# Fitting a minibinder to a cupin barrel

The surface this binder covers combines largely hydrophobic strands with polar loops rich in histidine. It belongs to the target, a Cupin 2 conserved barrel domain-containing protein from Dictyobacter alpinus.

Target sequence: MVEELKASDQSEAQLPHYMTLSDALALAQFEDTKPHVQLISEKDDVRVVLFSFKAGQRLRDHHTSHCIIVQSVQGDLVFSTSDCTARLRPGMVLQLDAHVVHGVVAQTDAIMLLMML

Starting minibinder, 94 residues: MKKKIKYDENIELEFDLKEDDEEILEKIKKFFEDNLLDKNREMYKDLKEKGKKSLFEIMWIDPDTEIFIDYDAKEGELELILWFNDNKLTVRLR

Structure prediction before any mutation:
């Protein structure tokens, strides 16, 4: 049995500075009138953003100066551009180039992870 | 409606509005002046000294007023994009 691996520094509050760890399902919070948005990680100009939608909530059309990677953690969303409508279910990964105008509508209660690169 | 305004020597505003509505234009311009003007100048300074920084924010002033803020740095120019509901303001800093 190896005792040299002290678990004392592995509490939830003691992650190394080079690491963040977030439980998206535990962090999710829903609001009645608008999507809930929270920044869950930001390092080296990479941002990880968590959106929680009640069914029918949306993000209006906009674009960003960043490539984004979007994933449903839970629930169904519709992601749209001027030319395309795509259903985003858990397990699907969407990558969008910078400067493409898009919007999102939740079809069910949904938890969406967005990484800005 | 598209409208360009020379805001000062270094800042150009370009509005792309869903409707030709001067009240909406002034509302968006005031939001920029009150909330983003100093940030825009700081980003230009950072670009010149240390490279680009990313700014992205989303907020709701109320359930019906959704705002996205983002910027894109280009050689010799900083471009800030503001979506105010379905209306776009582009700010160019030179």
């Amino acid at each position: 049995m190896v005792e040299e691996l002290k678990a004392s520094d592995q509490s939830e509050a003691q992650l190394p500075h080079y690491m963040t760890l977030s439980d998206a399902l535990a962090l999710a919070q829903f609001e009645d009138t608008k999507p809930h948005v929270q920044l869950i990680s930001e390092k080296d100009d990479v941002r990880v953003v968590l959106f929680s939608f009640k069914a029918g909530q949306r993000l209006r059309d906009h674009h960003t100066s960043h490539c984004i990677i979007v994933q449903s953690v839970q629930g169904d969303l519709v992601f749209s551009t001027s030319d395309c409508t795509a259903r985003l279910r858990p397990g699907m990964v969407l990558q969008l180039d910078a400067h493409v105008v898009h919007g999102v509508v939740a079809q069910t209660d949904a938890i969406m992870l967005l990484m800005m690169l | 409606m598209k409208k360009k305004i020379k805001y000062d020597e270094n800042i150009e505003l370009e509005f792309d509005l869903k409707e030709d509505d001067e009240e909406i234009l002034e509302k968006i311009k005031k939001f920029f002046e009150d909330n983003l003007l100093d940030k825009n100048r700081e980003m230009y300074k950072d670009l010149k000294e240390k490279g680009k920084k990313s700014l992205f924010e989303i907020m709701w002033i109320d359930p019906d007023t959704e705002i996205f803020i983002d910027y894109d740095a280009k050689e010799g120019e900083l471009e800030l994009i503001l979506w105010f509901n379905d209306n776009k303001l582009t700010v160019r800093l030179r």

All structures and binding effects here are computed predictions, not laboratory measurements. Each mutant is made from, and compared with, the best design so far. Residues belong to the binder unless marked as the target's.

## F56Y and D64E

F56, on strand 3, rests against target T64 and M116; loop residue D64 grazes target R60. Should these replacements weaken or strengthen the association?

Result: Neither, in the prediction, so the starting design stays. Y56 keeps the packing and a backbone hydrogen bond to target R47, and E64 remains peripheral, suggesting that these conservative changes add little.

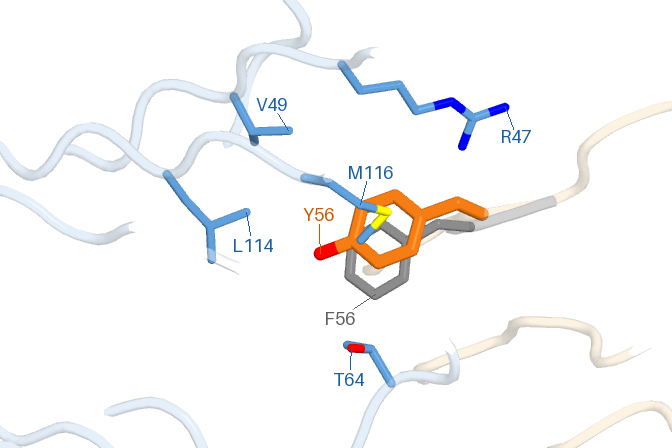
F56Y near target R47, T64 and M116, with the old side chain gray, the new one orange and target residues blue. Throughout, dashed lines are the polar contacts of just the one model drawn; the discussion ignores those that don't recur across predictions.

## S54D, L55G, I58P and D64Y

On strand 3, S54 hydrogen-bonds to target H66, L55 brushes target R47, and I58 meets target V37 and F51. D64 grazes target R60. Are these replacements likely to reinforce the interaction?

Result: No, it is predicted to be badly undermined, with no reliable placement of the binder. Glycine and proline may disrupt the strand.

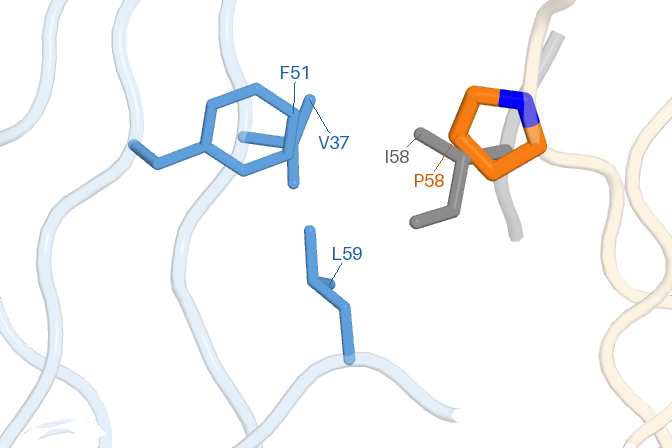
I58P beside target V37, F51 and L59.

## F56W and I58V

F56 lies against target T64 and M116, and I58 against target V37 and F51. Do these replacements weaken the interaction?

Result: No, the modelled interaction tightens, and both are carried forward. W56 loses the backbone bond to target R47 but extends its packing to target V49 and F51, while V58 keeps isoleucine's partners. The larger ring probably fills this hydrophobic patch better, perhaps with valine making room.

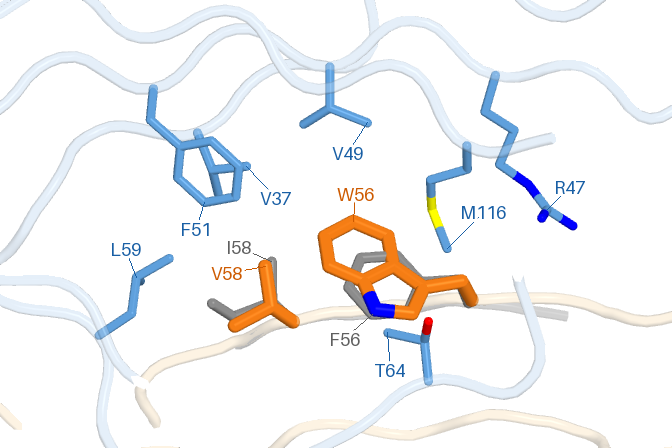
F56W and I58V among target V37, V49, F51 and M116.

## W56D and D86Y

W56 covers the hydrophobic patch, and loop residue D86 forms a salt bridge with target R60. Does this pair weaken binding?

Result: Yes, predicted binding falls sharply, and no clear bound arrangement emerges. Putting a charge into the patch and removing the salt bridge could both be costly.

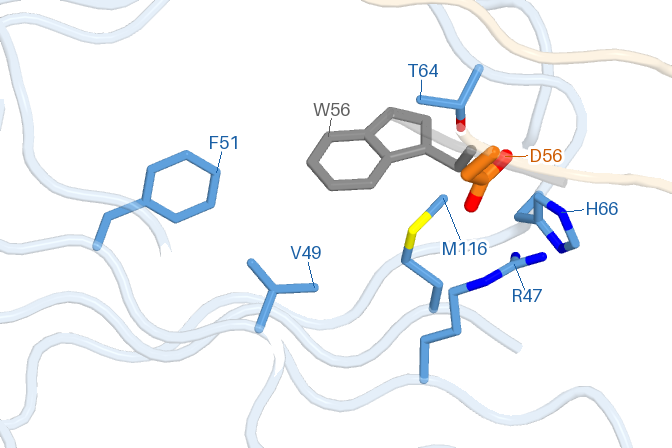
W56D beside target V49, F51 and M116.

## S54F and K88S

S54 hydrogen-bonds to target H66 and, through its backbone, target R47. K88, on strand 6, skims target H63. Is this mutant likely to hurt the interaction?

Result: Yes, it is predicted to hurt greatly, leaving the binder's position uncertain. Phenylalanine may be too bulky for serine's polar site.

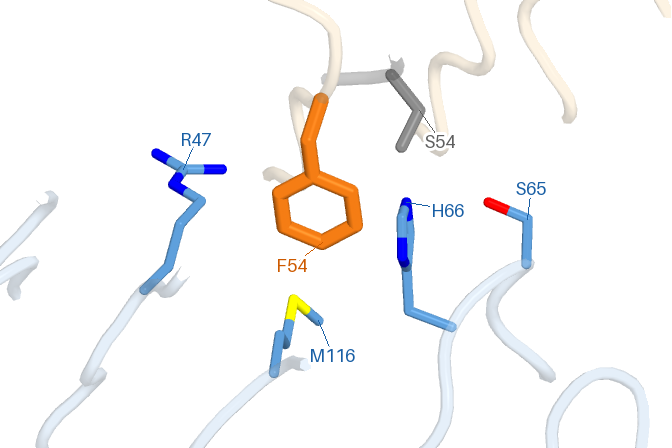
S54F near target R47, S65 and H66.

## L55M, P63A, E66Q and N85I

L55 brushes target R47, and loop residue P63 touches target T33. E66, on strand 4, lies against target L59; both it and loop residue N85 hydrogen-bond to target R60. Do these replacements make a weaker binder?

Result: Yes, a far weaker one in the model, without a dependable placement. Disturbed polar contacts around target R60 are a plausible cause.

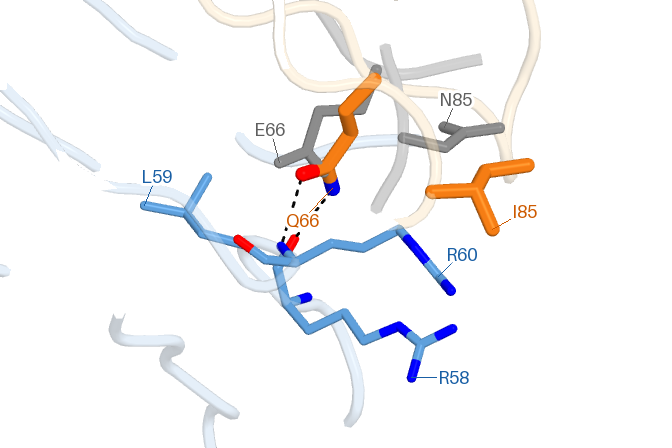
E66Q and N85I near target R58, L59 and R60.

## W60N and E66D

W60, on strand 3, spans target K34, P35, V37 and L59; E66 bonds to the backbone of target R60. Does this mutant weaken or strengthen the association?

Result: It greatly weakens the predicted association, and the complex is poorly defined. Asparagine probably cannot replace tryptophan's broad surface, and aspartate may fall short of glutamate's reach.

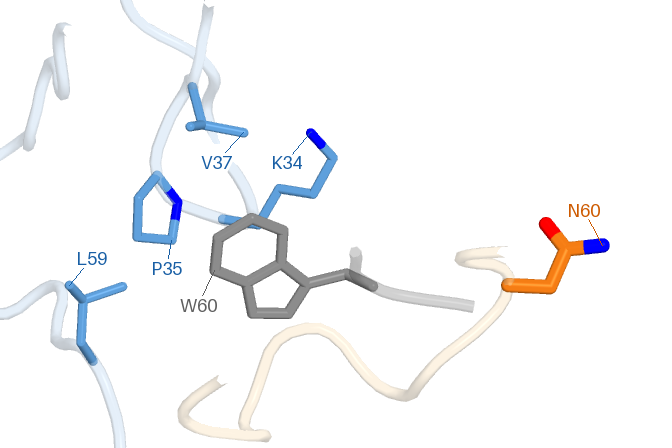
W60N beside target K34, P35, V37 and L59.

## F32W and E77I

Neither F32, on helix 1, nor E77, on strand 5, consistently touches the target. Is replacing them likely to reinforce the interaction?

Result: Yes, it is predicted to be greatly reinforced, and both replacements are kept. Neither new residue makes lasting contact with the target. Elsewhere, F68 gains packing with target R60, I81 with target H62, and E79 hydrogen-bonds to target H63, while W56 loses target V49, P63 target T33, and Y71 its backbone bond to target S65. The fold may have adjusted, but the contacts do not directly explain the gain.

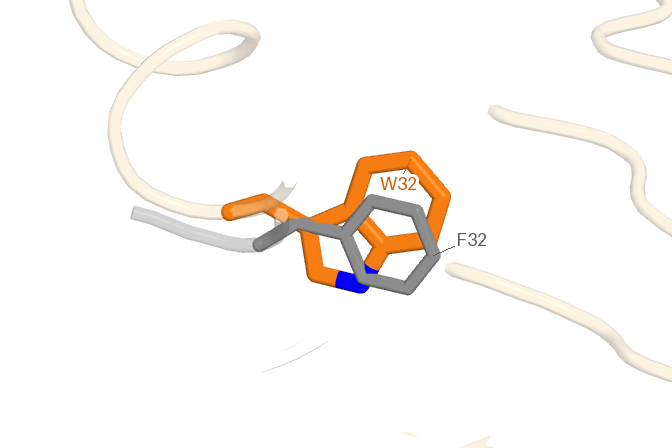
F32W, with no target residue close enough to draw.

## F68I and D72E

On strand 4, F68 lies across target L59, R60 and H62, and D72 touches target S65. Do these replacements weaken the interaction?

Result: Yes, the computed interaction weakens. I68 retains only target H62, and E79 and I81 lose their recent contacts, although E72 adds a hydrogen bond to target H99. A branched side chain may suit position 68 less well than a flat ring.

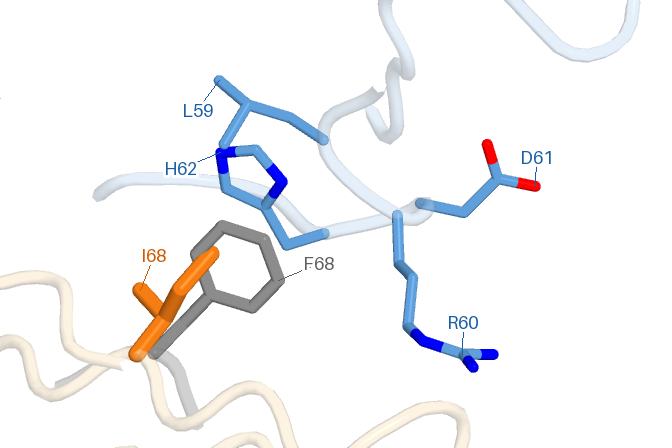
F68I near target L59, R60 and H62.

## E66R and I81L

E66 bonds to the backbone of target R60; I81, on strand 5, leans on target H62. Does this pair weaken binding?

Result: Yes, severely in the prediction, which yields no trustworthy complex. R66 may be repelled by target R60.

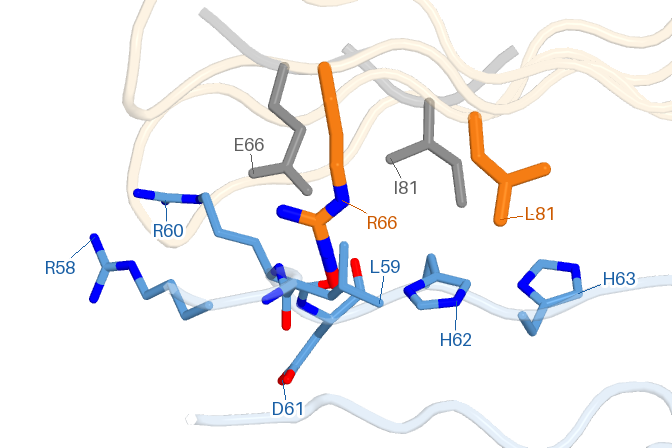
E66R and I81L near target R58, R60 and H62.

## V58A and P63A

V58 sits against target V37 and F51, while P63 now only grazes target T33. Are alanines here likely to hurt the interaction?

Result: Yes, the predicted harm is large. A58 loses valine's packing, which probably outweighs new hydrogen bonds from the A63 backbone to target R60 and from E75 to target H99.

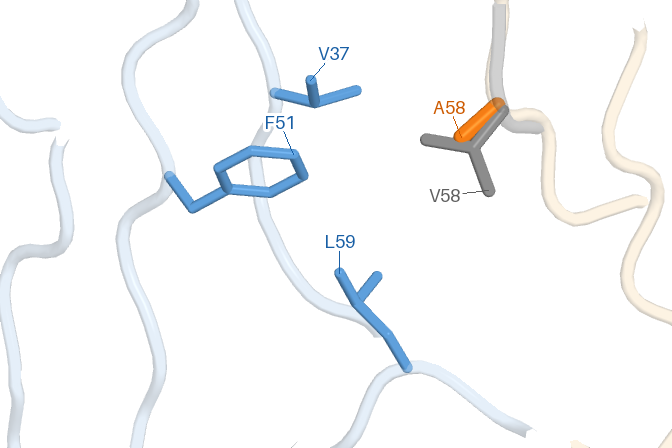
V58A beside target V37, F51 and L59.

## S54A, P63L, F68M and D70I

S54 and P63 touch the target only lightly. F68 covers target L59, R60 and H62, and D70, on strand 4, contacts target T64 and hydrogen-bonds to target S65. Should these replacements reinforce the interaction?

Result: No, it is heavily undermined in the model, with no convincing placement. Isoleucine cannot supply aspartate's side-chain hydrogen bonds, and losing the ring at 68 may also matter.

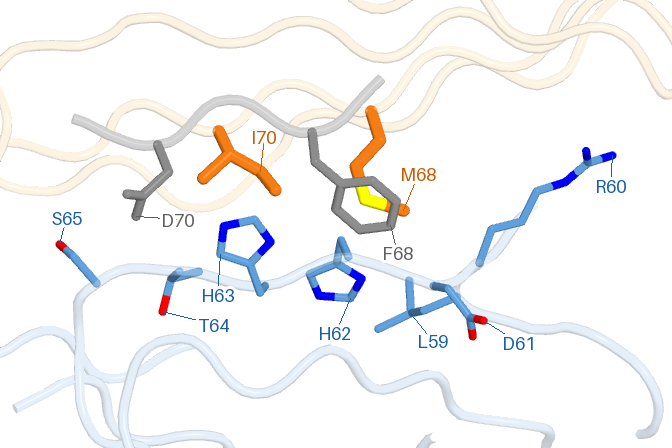
F68M and D70I along target H62, T64 and S65.

## D70E and Y71L

D70 hydrogen-bonds to target S65, which its strand neighbor Y71 just reaches. Does this mutant weaken the interaction?

Result: Yes, the predicted interaction weakens. E70 keeps aspartate's bonds and even adds one to target H66, while L71 has no lasting contact. The longer acid may shift its neighbors: W56 trades target T64 for target R47 and V49, F68 loses target R60, and E79 loses target H63.

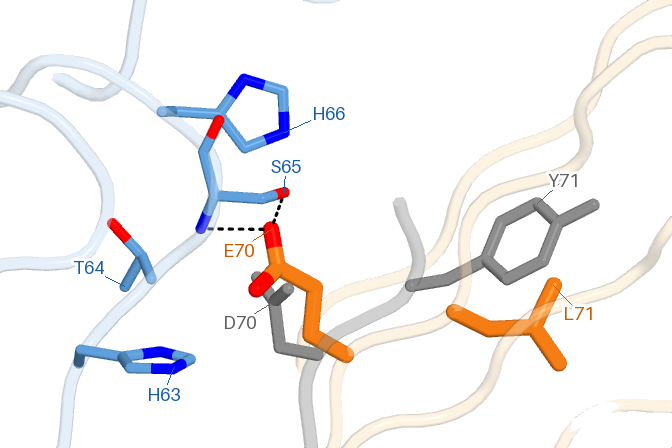
D70E and Y71L near target T64, S65 and H66.

## E9D, M43K, L55F and F68H

E9 in a loop, M43 on helix 1 and L55 make no persistent target contact; F68 covers target L59, R60 and H62. Is this combination likely to reinforce the interaction?

Result: Yes, reinforcement is predicted, and all four are carried forward. F55 lies against target R47 and makes a backbone hydrogen bond to target H66, while H68 keeps only target H62. K52 and K53 gain hydrogen bonds to target D44 and D45, respectively. This wider footprint may explain the gain, though no replacement is tested alone.

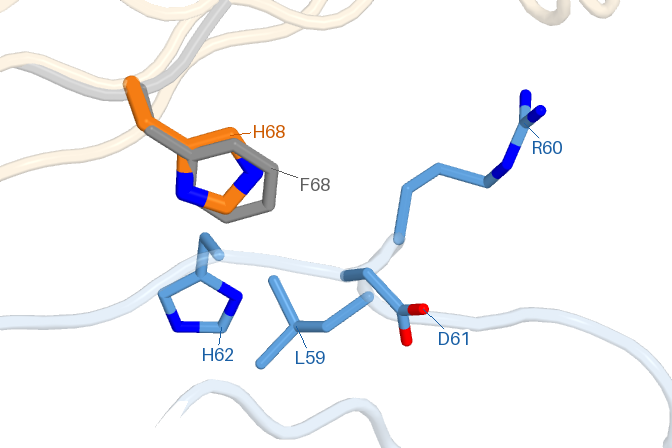
F68H near target L59, R60 and H62.

## E66Q and W83G

E66 contacts target L59 and R60. W83, on strand 5, covers target R60 and D61, bonding to the latter's backbone. Do these replacements weaken the interaction?

Result: Yes, the modelled interaction is much weaker. Q66 preserves glutamate's contacts, but G83 hardly reaches target R60, and K52 and K53 lose their bonds to the target. The missing ring is a likely cause, though the lost charge may contribute.

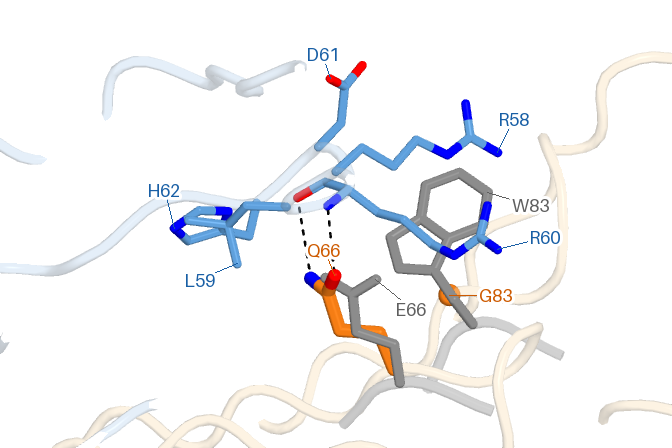
E66Q and W83G near target L59, R60 and D61.

## K53R, F55E, W56F and E66N

Loop residue K53 meets target D45, F55 target R47, and E66 target R60. W56 nestles among target F51, H62, T64, L114 and M116. Does this mutant weaken binding?

Result: Yes, predicted binding drops steeply, and the bound geometry is uncertain. Smaller side chains at 56 and 66, or losing the ring at 55, could be responsible.

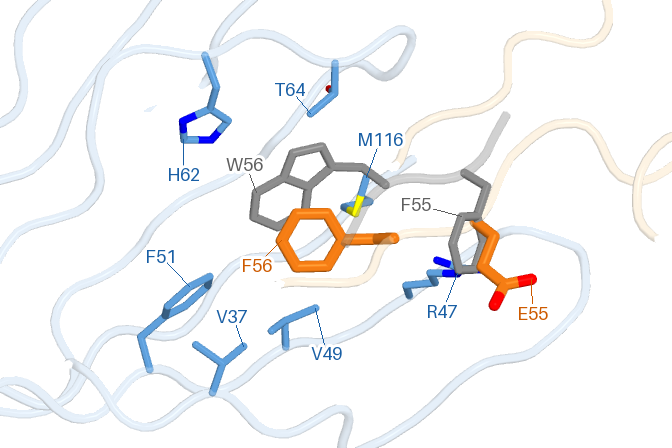
W56F and F55E near target R47, F51 and M116.

## F55Y, E66L, D70S and D86E

F55 rests on target R47, E66 and D86 engage target R60, and D70 bonds to target S65. Are these replacements likely to hurt the interaction?

Result: Yes, severe harm is predicted, with no reliable complex. Removing the acids at 66 and 70 may loosen the hold on the target's loop.

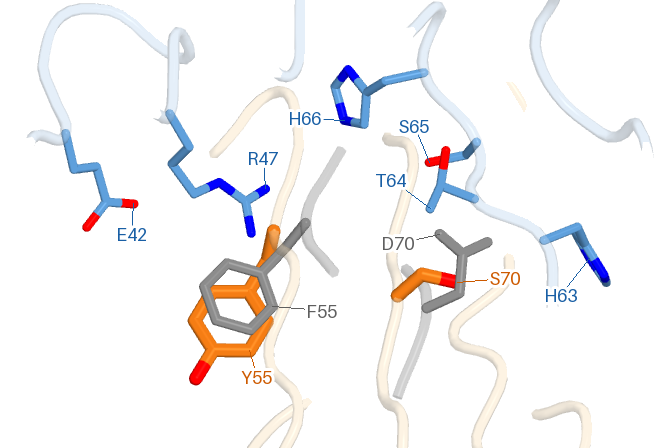
D70S and F55Y near target R47, S65 and H66.

## What the target wants

The best design overall carries E9D, F32W, M43K, L55F, F56W, I58V, F68H and E77I. It is predicted to bind far better than the start, through a confidently modelled interface.

Final sequence: MKKKIKYDDNIELEFDLKEDDEEILEKIKKFWEDNLLDKNREKYKDLKEKGKKSFWEVMWIDPDTEIHIDYDAKEGILELILWFNDNKLTVRLR

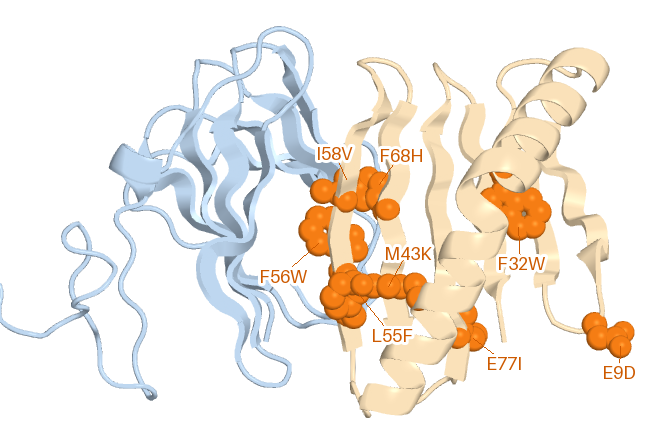
The final complex, with the target pale blue, the binder pale orange and side chains that differ from the start as orange spheres.

The predictions favor a hydrophobic strand 3: tryptophan at 56 against target F51 and M116, a branched side chain at 58 against target V37, and broad rings at 55 and 60. Along the target's loop from R60 to H66, they favor glutamate at 66, aspartate at 70 and 86, and rings at 68 and 83. A small polar residue appears to suit 54, and W32 and I77 together are favored despite lying outside the interface.

The predictions disfavor mutants that shrink the packing residues, put charge at 56 or bulk at 54, interrupt strand 3 with glycine or proline, or alter the acids at 66 and 70. Because every mutant combines replacements, each single-position preference remains an inference.